Mutations in an antibody Fv modelled against a Cloacibacterium MnmA-like protein

A lysine on one loop of the target meets both an aspartate and a tryptophan of the starting antibody, within a site assembled from loops, strands and helical residues. The target is a tRNA-specific 2-thiouridylase MnmA-like central domain-containing protein from Cloacibacterium, and the sequence used may be one domain of it. All structures and binding effects described here are computed, not measured.

Target sequence: MNQKGQIVEILSSSLIYKSDILSNLSTETDFLSASQKRQYSLFDGILVGEHEGWTNFRLGQRKGINVGGKKKPLYVIGINKKENRIFVGEGIDHPGLFIKVVAIDKNEGLVYTNISTLENNTPVEVKIELENQTFIALFFEFKNYIFLKFDQLFRIDLFNHKLSIHYKNTMLLNIFIP

Starting Fv: VH: QVQLTESGPGLVAPSQSLSITCTVSGFPLPPWDMHWVRQPPGKGLEWLVVINTAEQKTYNSALKSRLSISKDNSKSQVFLKMNSLQTDDTAMYYCARGWSLQYWGQGTTLTVSS VL: DIELTQSPATLSVTPGDSVSLSCRASQSVKKLLHWYQQKSHESPRLLIKYADDLNSGIPSRFSGSGSGTDFTLSINSVETEDFGMYFCQQSYSDAYTFGGGTKLEIK

Predicted structure:
């Protein structure tokens, strides 16, 4: 299982971060596009080291990135499993660490309580497993997806955790975000 | 510990330009929408402009031709510029953060007078 | 632009009274309406967000209600510190607007 792979640094100034669109989202396609995780390539960044296999890393991870000579800590911002590459960004404020729109696929066996009564643009509370903070998002439901558009940029390390959606202190949905 | 502080020239002659700065601390600038709002003496609040987390900008439609907004994330600063000032641009100018404008600066007074 | 109309313009009350302030929108803003208090020589303070969600640190005597076009801010048993200006504001449009305000003053 110790397959060596590349560590690629993406600069916070990269042009890949300049094209996001977060206003005037109206269709399911608009929201889906805004919710997609970034897919980095070798050409988006700079080779800075090697690792012992992508399975040792998770999005948002700081520990175990053995690359010296940086002014701030590096964080995992992307994983390409097929090419065995990890992508890293310098600093806790790196734009690659954040997402604004989360997509929930309705065909993933969701457990609902009262979600069918909620209109689009409804503010909801979102609680993340093991987090003390409650987050605010606008709720949108379309044919294939539910979207949460958060009032702030949201850390990508929420992936691989449970979250719950609450309205007026009533839990509507509890879901694991892969 | 969230703090917003406006600074500007105070007094400006008609037809000149305004440049004011909002300096923030206690939070990183990139994750948040940032707004400018003004209040003429003894009058209500007037929203001016927002720069969102994708750096898209929306302006008060009545003032769009005279306003611009920008930010410098590394300095934690947001900038407002307004051209062709008139005496009725005299107001307190505030910056504010977020969708529900939860945090406001203390404001900076602009007087447009000869 | 979405116009917000606040009424009454002025409300004179005695401490201990309960009051309601109205905000009406020219079109539906769903629940994306917020209430602010402004005392003399101070910055506005967020009281209620998203029509009915009490902001952290705001006394429970304040409450909000409404959806769509009609919204109400209620103060149960007004205290002397509550006198000042009250504004509503919508965030449904990318271009925000404020209401004209209601002055709450001592009778």
């Amino acid at each position: 299982m110790n397959q060596k792979g590349q560590i690629v640094e993406i600069l916070s100034s990269s042009l890949i971060y300049k094209s996001d669109i977060l206003s005037n989202l109206s269709t399911e396609t608009d929201f889906l596009s805004a919710s997609q995780k970034r897919q980095y390539s070798l050409f988006d960044g700079i080779l800075v080291g090697e690792h012992e296999g992508w399975t040792n890393f998770r999005l948002g991870q700081r520990k175990g990135i053995n690359v010296g000579g940086k002014k701030k800590p590096l964080y995992v911002i992307g994983i390409n499993k097929k090419e065995n590459r990890i992508f890293v960004g310098e600093g806790i404020d790196h734009p690659g660490l954040f997402i604004k729109v989360v997509a929930i696929d309705k065909n993933e066996g969701l457990v609902y309580t009262n979600i069918s009564t909620l209109e689009n643009n409804t503010p909801v509370e979102v609680k993340i497993e093991l987090e003390n903070q409650t987050f605010i998002a606008l709720f949108f439901e379309f044919k294939n997806y539910i979207f949460l558009k958060f009032d702030q940029l949201f850390r990508i390390d929420l992936f691989n955790h449970k979250l719950s959606i609450h309205y007026k202190n009533t839990m509507l949905l509890n879901i694991f975000i892969p | 510990q969230v703090q917003l502080t406006e600074s500007g020239p105070g007094l400006v002659a008609p037809s000149q330009s305004l440049s004011i700065t909002c300096t923030v601390s206690g939070f990183p600038l990139p994750p948040w929408d940032m707004h400018w709002v003004r209040q003429p003496p003894g009058k209500g609040l007037e929203w001016l402009v927002v720069i969102n987390t994708a750096e898209q900008k929306t302006y008060n439609s009545a003032l769009k031709s005279r306003l611009s907004i920008s930010k410098d994330n590394s300095k934690s600063q947001v900038f407002l510029k307004m051209n062709s000032l008139q005496t009725d641009d005299t107001a307190m100018y505030y910056c504010a953060r977020g969708w529900s404008l939860q945090y406001w600066g203390q404001g900076t007074t602009l007087t447009v007078s000869s | 632009d979405i116009e917000l109309t606040q009424s009454p313009a002025t409300l004179s009350v005695t401490p201990g009274d309960s009051v309601s302030l109205s905000c009406r929108a020219s079109q539906s803003v769903k629940k994306l309406l917020h209430w602010y208090q402004q005392k003399s020589h101070e910055s506005p303070r967020l009281l209620i967000k998203y029509a009915d969600d009490l902001n952290s640190g705001i006394p429970s005597r304040f409450s909000g209600s409404g959806s769509g076009t009609d919204f109400t801010l209620s103060i149960n048993s007004v205290e002397t510190e509550d006198f000042g200006m009250y504004f509503c504001q919508q965030s449904y449009s990318d271009a925000y607007t404020f209401g004209g305000g209601t002055k709450l003053e001592i009778k």

HC and LC denote the heavy and light chains of the antibody, each numbered sequentially along the sequence shown. At the start, HC D33 forms a salt bridge with that lysine, target K100, while HC W99 lies against it. The LC contributes salt bridges to target E119 and K168 and nonpolar contacts with target P123, I136 and L138. Each mutant is made from, and compared with, the best design so far, called the working design.

(1) Computationally, the binder carrying HC T53A binds far less favorably than the working design. HC T53, in CDR-H2, rests against L153 on a target loop. Alanine removes both the hydroxyl and the methyl branch of threonine, and the mutant cannot be placed on the target with confidence. Lost packing against the leucine is a plausible cause, although the hydroxyl may also matter. The mutation is not kept.

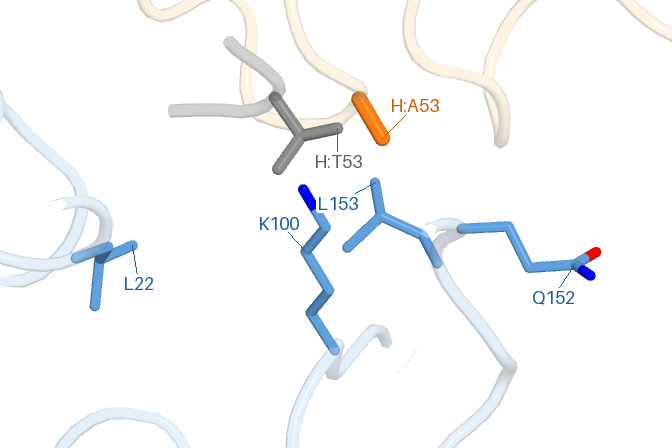
HC T53A near target L22, K100, Q152 and L153, with the old side chain in gray, the new one in orange and target residues in blue. Only one of the repeated predictions is pictured each time, with dashes for its possible hydrogen bonds; the description keeps to bonds found in a majority of the models.

(2) For mutant LC D52W, predicted target binding is greatly diminished. LC D52, in CDR-L2, forms the salt bridge with target K168. Tryptophan is bulky and uncharged, and no reliable complex emerges for the mutant. Because LC K31 also lies close to target K168, the aspartate may serve both to pair with the target lysine and to offset the repulsion between two positive charges. The aspartate stays.

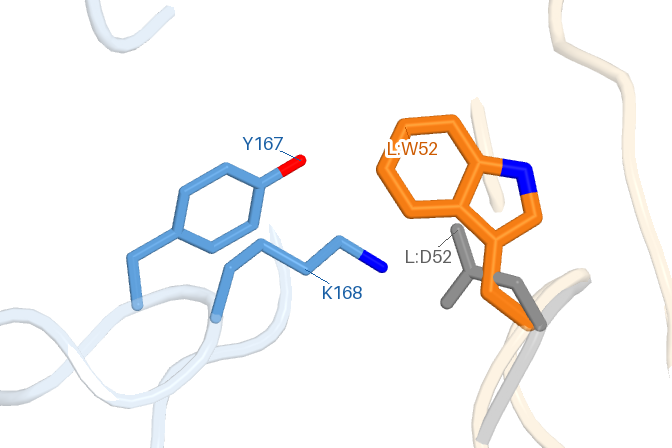
LC D52W, laid onto the earlier design's pose, beside target Y167 and K168.

(3) With HC W99F applied, binding to the target is predicted to be sharply reduced. HC W99, in CDR-H3, spans target K100, L138, K149, F150 and D151, bridging strand and loop residues. Phenylalanine remains aromatic, but the position of the mutant on the target becomes uncertain. Aromatic character alone therefore seems insufficient, and the larger indole is probably needed to cover this broad surface. The tryptophan is retained.

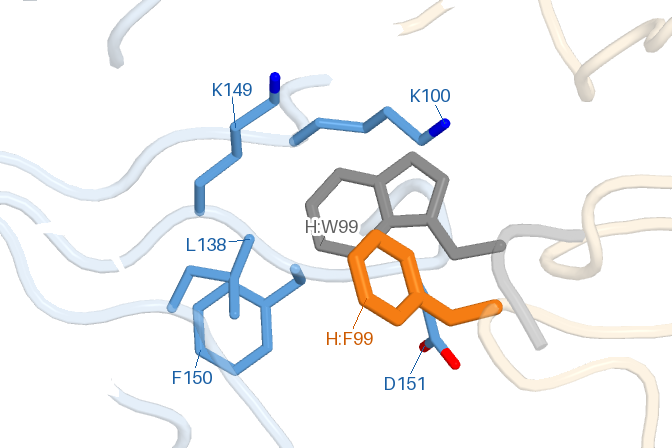
HC W99F among target K100, L138, K149, F150 and D151.

(4) With HC T53D, the binder appears in the model to hold the target much less tightly. The contact of the threonine with target L153 gives way to a poorly defined complex. An aspartate might be expected to benefit from nearby target K100, but that lysine already pairs with HC D33, and a carboxylate is costly to bury against a leucine. Like alanine, aspartate lacks the branched, partly nonpolar shape of threonine, which may account for both results. The working design is unchanged.

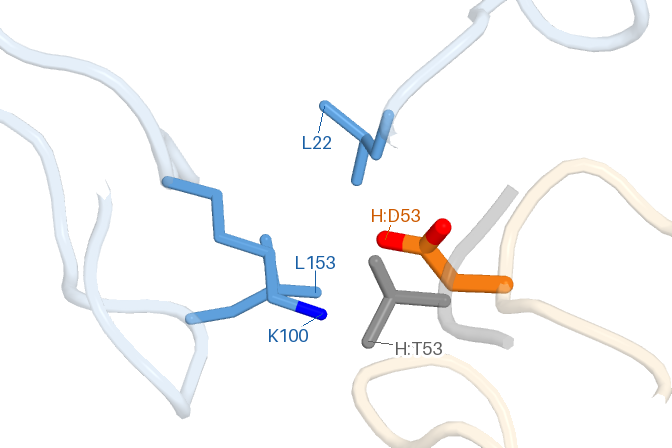
HC T53D near target L22, K100 and L153.

(5) Computationally, HC N52K compares very unfavorably with the working design. HC N52, in CDR-H2, only grazes target L22 and S23, yet the lysine mutant has no dependable binding geometry. So light a contact does not explain so large an effect. The asparagine may support the shape of its own loop, or the longer, charged side chain may not fit here. The mutation is discarded.

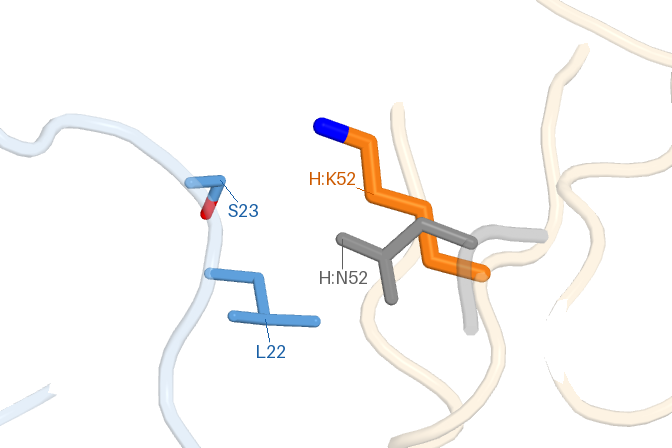
HC N52K, laid onto the earlier design's pose, beside target L22 and S23.

(6) For mutant HC P31K, predicted target binding is greatly enhanced. HC P31, in CDR-H1, lies against target L153 and shares a backbone-to-backbone hydrogen bond with it. The lysine preserves both interactions and also reaches target F98. It forms no salt bridge, so the gain plausibly comes from its long hydrocarbon segment lying against these nonpolar residues, perhaps helped by release of the backbone constraint of proline. Elsewhere, LC K30 gains a hydrogen bond to the backbone of target N120, and HC Q56 loses one to the backbone of target L22. This mutant becomes the working design.

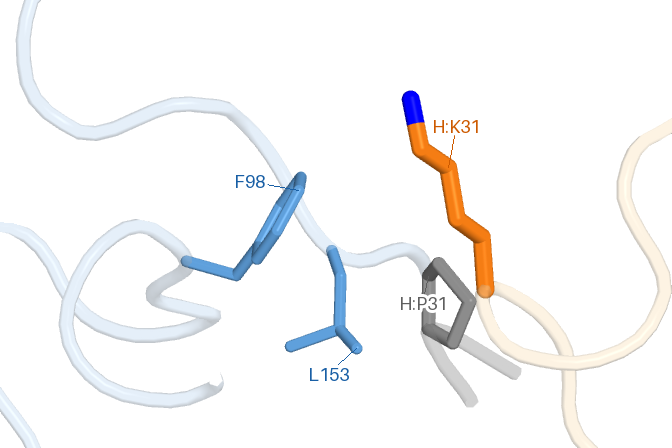
HC P31K with target F98 and L153.

(7) With LC Y50W applied to the new working design, binding is expected to be strongly reduced. LC Y50, in CDR-L2, covers P123 and I136 on the target strands. Tryptophan contacts the same residues, and LC L32 even gains a contact with target N121, so the contacts do not account for the decline. The larger ring may fit less well, or the tyrosine hydroxyl may be missed. The tyrosine stays.

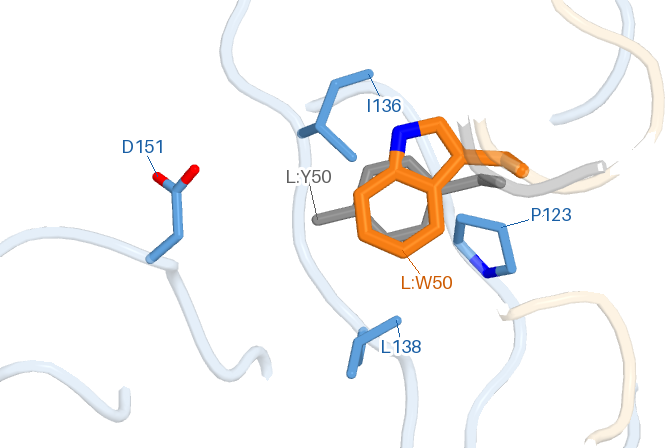
LC Y50W near target P123, I136, L138 and D151.

(8) With LC Y50L, the modelled binder appears to bind far less tightly. Leucine is hydrophobic, as target P123 and I136 are, but it is shorter than tyrosine and has no flat ring to lay against the proline. The mutant settles into no trustworthy arrangement on the target. Together with the tryptophan result, this suggests that the position needs a particular shape and that hydrophobicity is not enough. The mutation is set aside.

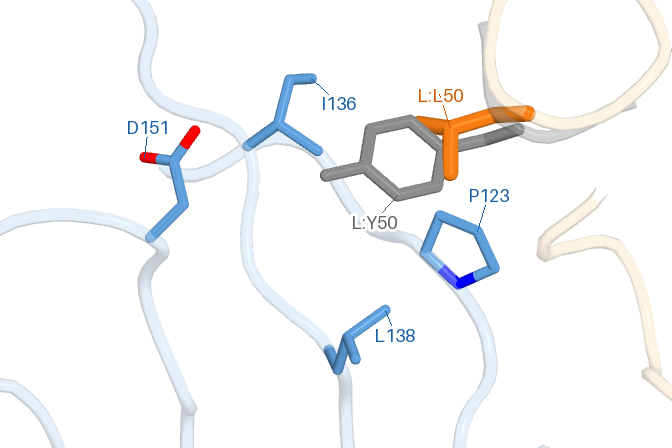
LC Y50L near target P123, I136, L138 and D151.

(9) Computationally, the binder carrying LC Y92K binds less favorably than the working design. LC Y92, in CDR-L3, makes only marginal contact with target N121. The lysine has no persistent contact with the target, and the salt bridge between LC K30 and target E119 disappears. The effect may thus be indirect, with loss of the ring or the added positive charge disturbing LC K30. The mutation is not carried forward.

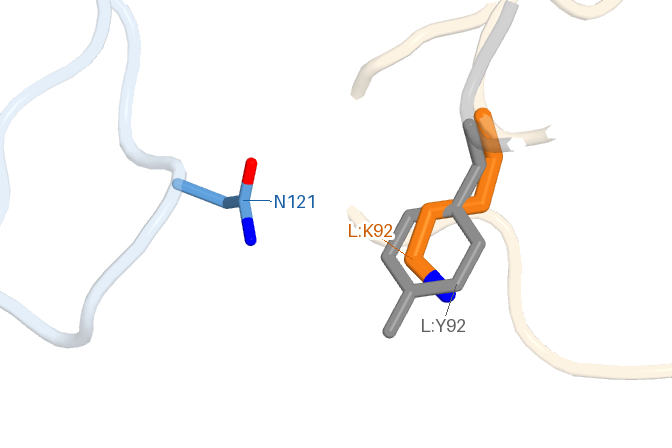
LC Y92K beside target N121.

(10) For mutant LC L32Y, computed target binding is severely diminished. LC L32, in CDR-L1, makes a leucine-to-leucine contact with target L138, a strand residue that HC W99 also touches. With tyrosine, the complex is no longer predicted with confidence. A long, rigid ring with a polar tip probably fits poorly in a nonpolar space shared with the tryptophan. The leucine is kept.

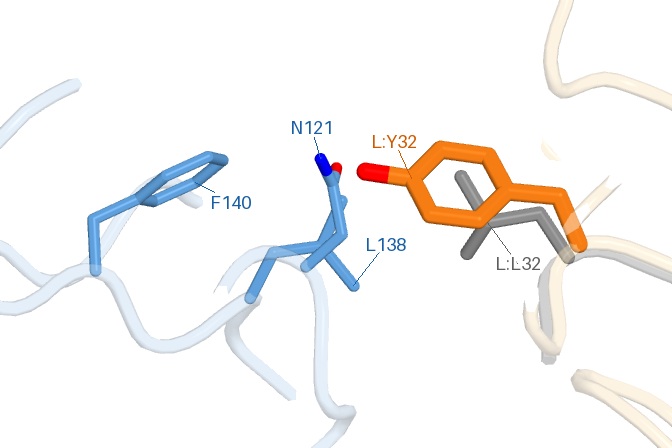
LC L32Y, laid onto the earlier design's pose, near target N121, L138 and F140.

(11) With HC T53N applied, binding is predicted to be reduced. In the current working design, HC T53 hydrogen-bonds to target K100 as well as resting against target L153. Asparagine touches both residues but does not make the hydrogen bond, and LC K30 loses its bond to the backbone of target N120. Alanine, aspartate and asparagine all fall short here, which suggests that threonine suits the position by offering a hydroxyl to the lysine and a nonpolar face to the leucine. The threonine remains.

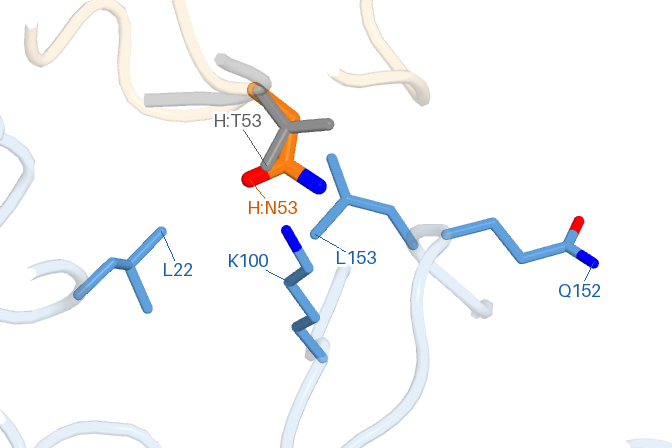
HC T53N near target L22, K100, Q152 and L153.

(12) With LC L32M, the binder appears by computation to bind much less tightly. Methionine still contacts target L138, so the contacts leave the loss unexplained. An unbranched, flexible side chain may fill the space less snugly. Since tyrosine also fares badly, the compact, branched shape of leucine seems to be what this position requires. The working design stands.

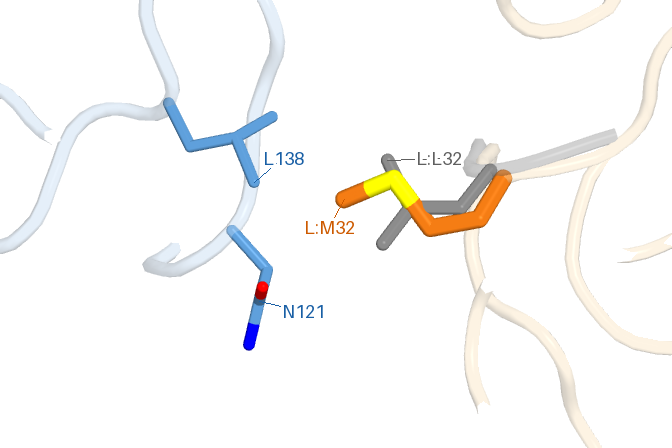
LC L32M with target N121 and L138.

(13) Computationally, LC Y50D binds far less favorably than the working design. The ring that covers target P123 and I136 is replaced by a short, charged group, and the model yields no convincing complex. Aspartate offers little to this nonpolar surface and adds negative charge to a loop that already carries LC D52 and D53. All the replacements tried here are consistent with a need for the size and shape of tyrosine, which is retained.

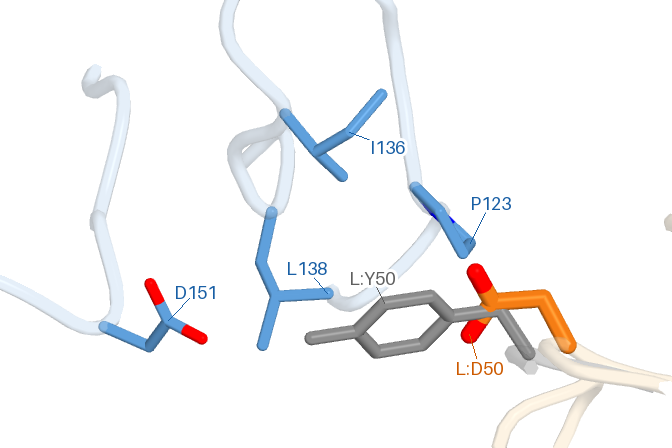
LC Y50D near target P123, I136, L138 and D151.

(14) For mutant LC Y92F, predicted target binding is essentially preserved. Phenylalanine brushes target N121 just as tyrosine does, so the hydroxyl appears dispensable. The contrast with lysine suggests that an uncharged ring is useful here, possibly as support for neighboring antibody residues. With no clear gain, the working design keeps its tyrosine.

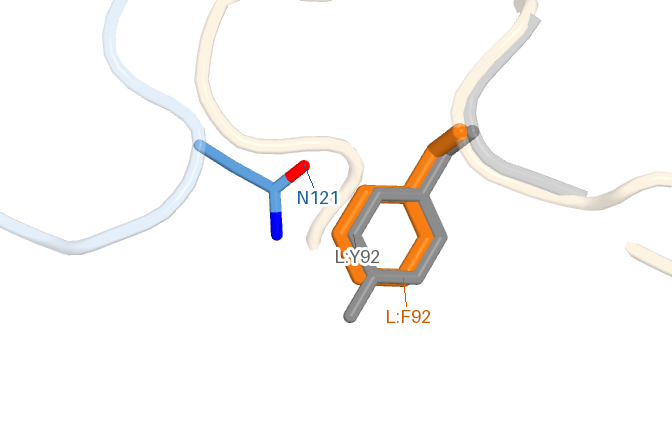
LC Y92F beside target N121.

(15) With HC P30F applied, binding to the target is predicted to be enhanced. HC P30, in CDR-H1, lies just at the edge of contact with target L153. Phenylalanine sits against both target F98 and L153, the same pair that HC K31 engages. The aromatic ring probably helps by burying more of this nonpolar patch. The mutation is carried forward.

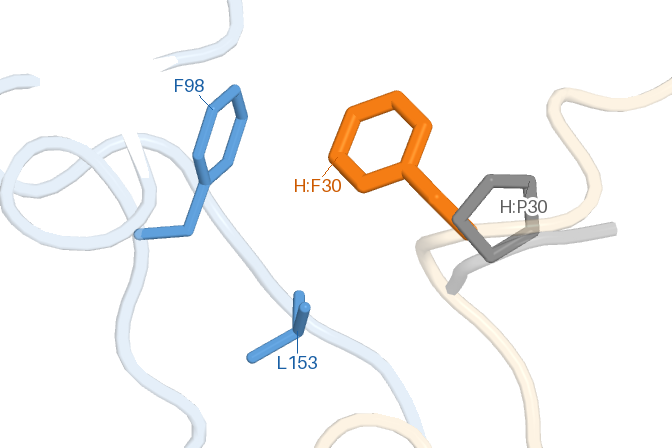
HC P30F with target F98 and L153.

The best design overall carries HC P30F and HC P31K. It is predicted to bind far better than the starting Fv, and its interface is modelled with confidence.

Final Fv: VH: QVQLTESGPGLVAPSQSLSITCTVSGFPLFKWDMHWVRQPPGKGLEWLVVINTAEQKTYNSALKSRLSISKDNSKSQVFLKMNSLQTDDTAMYYCARGWSLQYWGQGTTLTVSS VL: DIELTQSPATLSVTPGDSVSLSCRASQSVKKLLHWYQQKSHESPRLLIKYADDLNSGIPSRFSGSGSGTDFTLSINSVETEDFGMYFCQQSYSDAYTFGGGTKLEIK

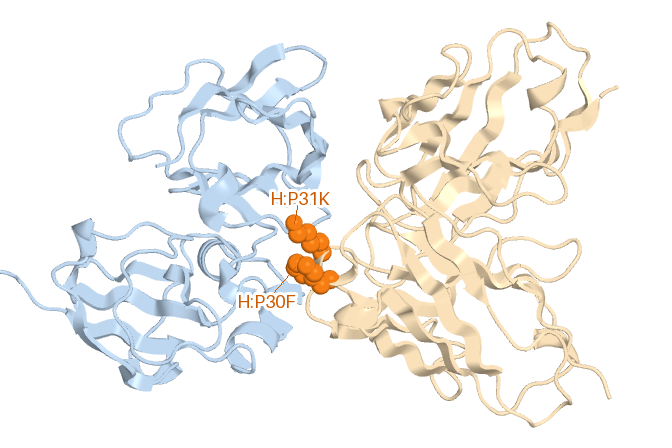
The whole final complex, with the target in pale blue, the binder in pale orange and the side chains that differ from the start as orange spheres.

The predictions favor a binder that covers target F98 and L153 with long or aromatic side chains, here HC F30 and K31, while keeping the backbone hydrogen bond to target L153. Both improvements arise at this patch. Beside it, they favor threonine at HC 53. Across the target strands they favor closely matched shapes: tryptophan at HC 99 over target L138 and K149 to D151, leucine at LC 32 against target L138, and tyrosine at LC 50 over target P123 and I136.

Acidic side chains pair with target lysines, HC D33 with K100 and LC D52 with K168, although only the latter is tested by mutation. HC Q56 adds hydrogen bonds to target S19, D20 and S23, and LC K30 adds one to the backbone of target N120. Like charges remain close between LC K31 and target K168 and between LC D53 and target E125, and the effect of relieving them is untested.

The predictions argue against placing aspartate on the nonpolar contacts, giving up the salt bridge to target K168, or reshaping HC W99, LC L32 or LC Y50, even conservatively. They also disfavor lysine at HC 52 and LC 92, where asparagine and an aromatic ring, respectively, are preferred despite making little direct contact with the target.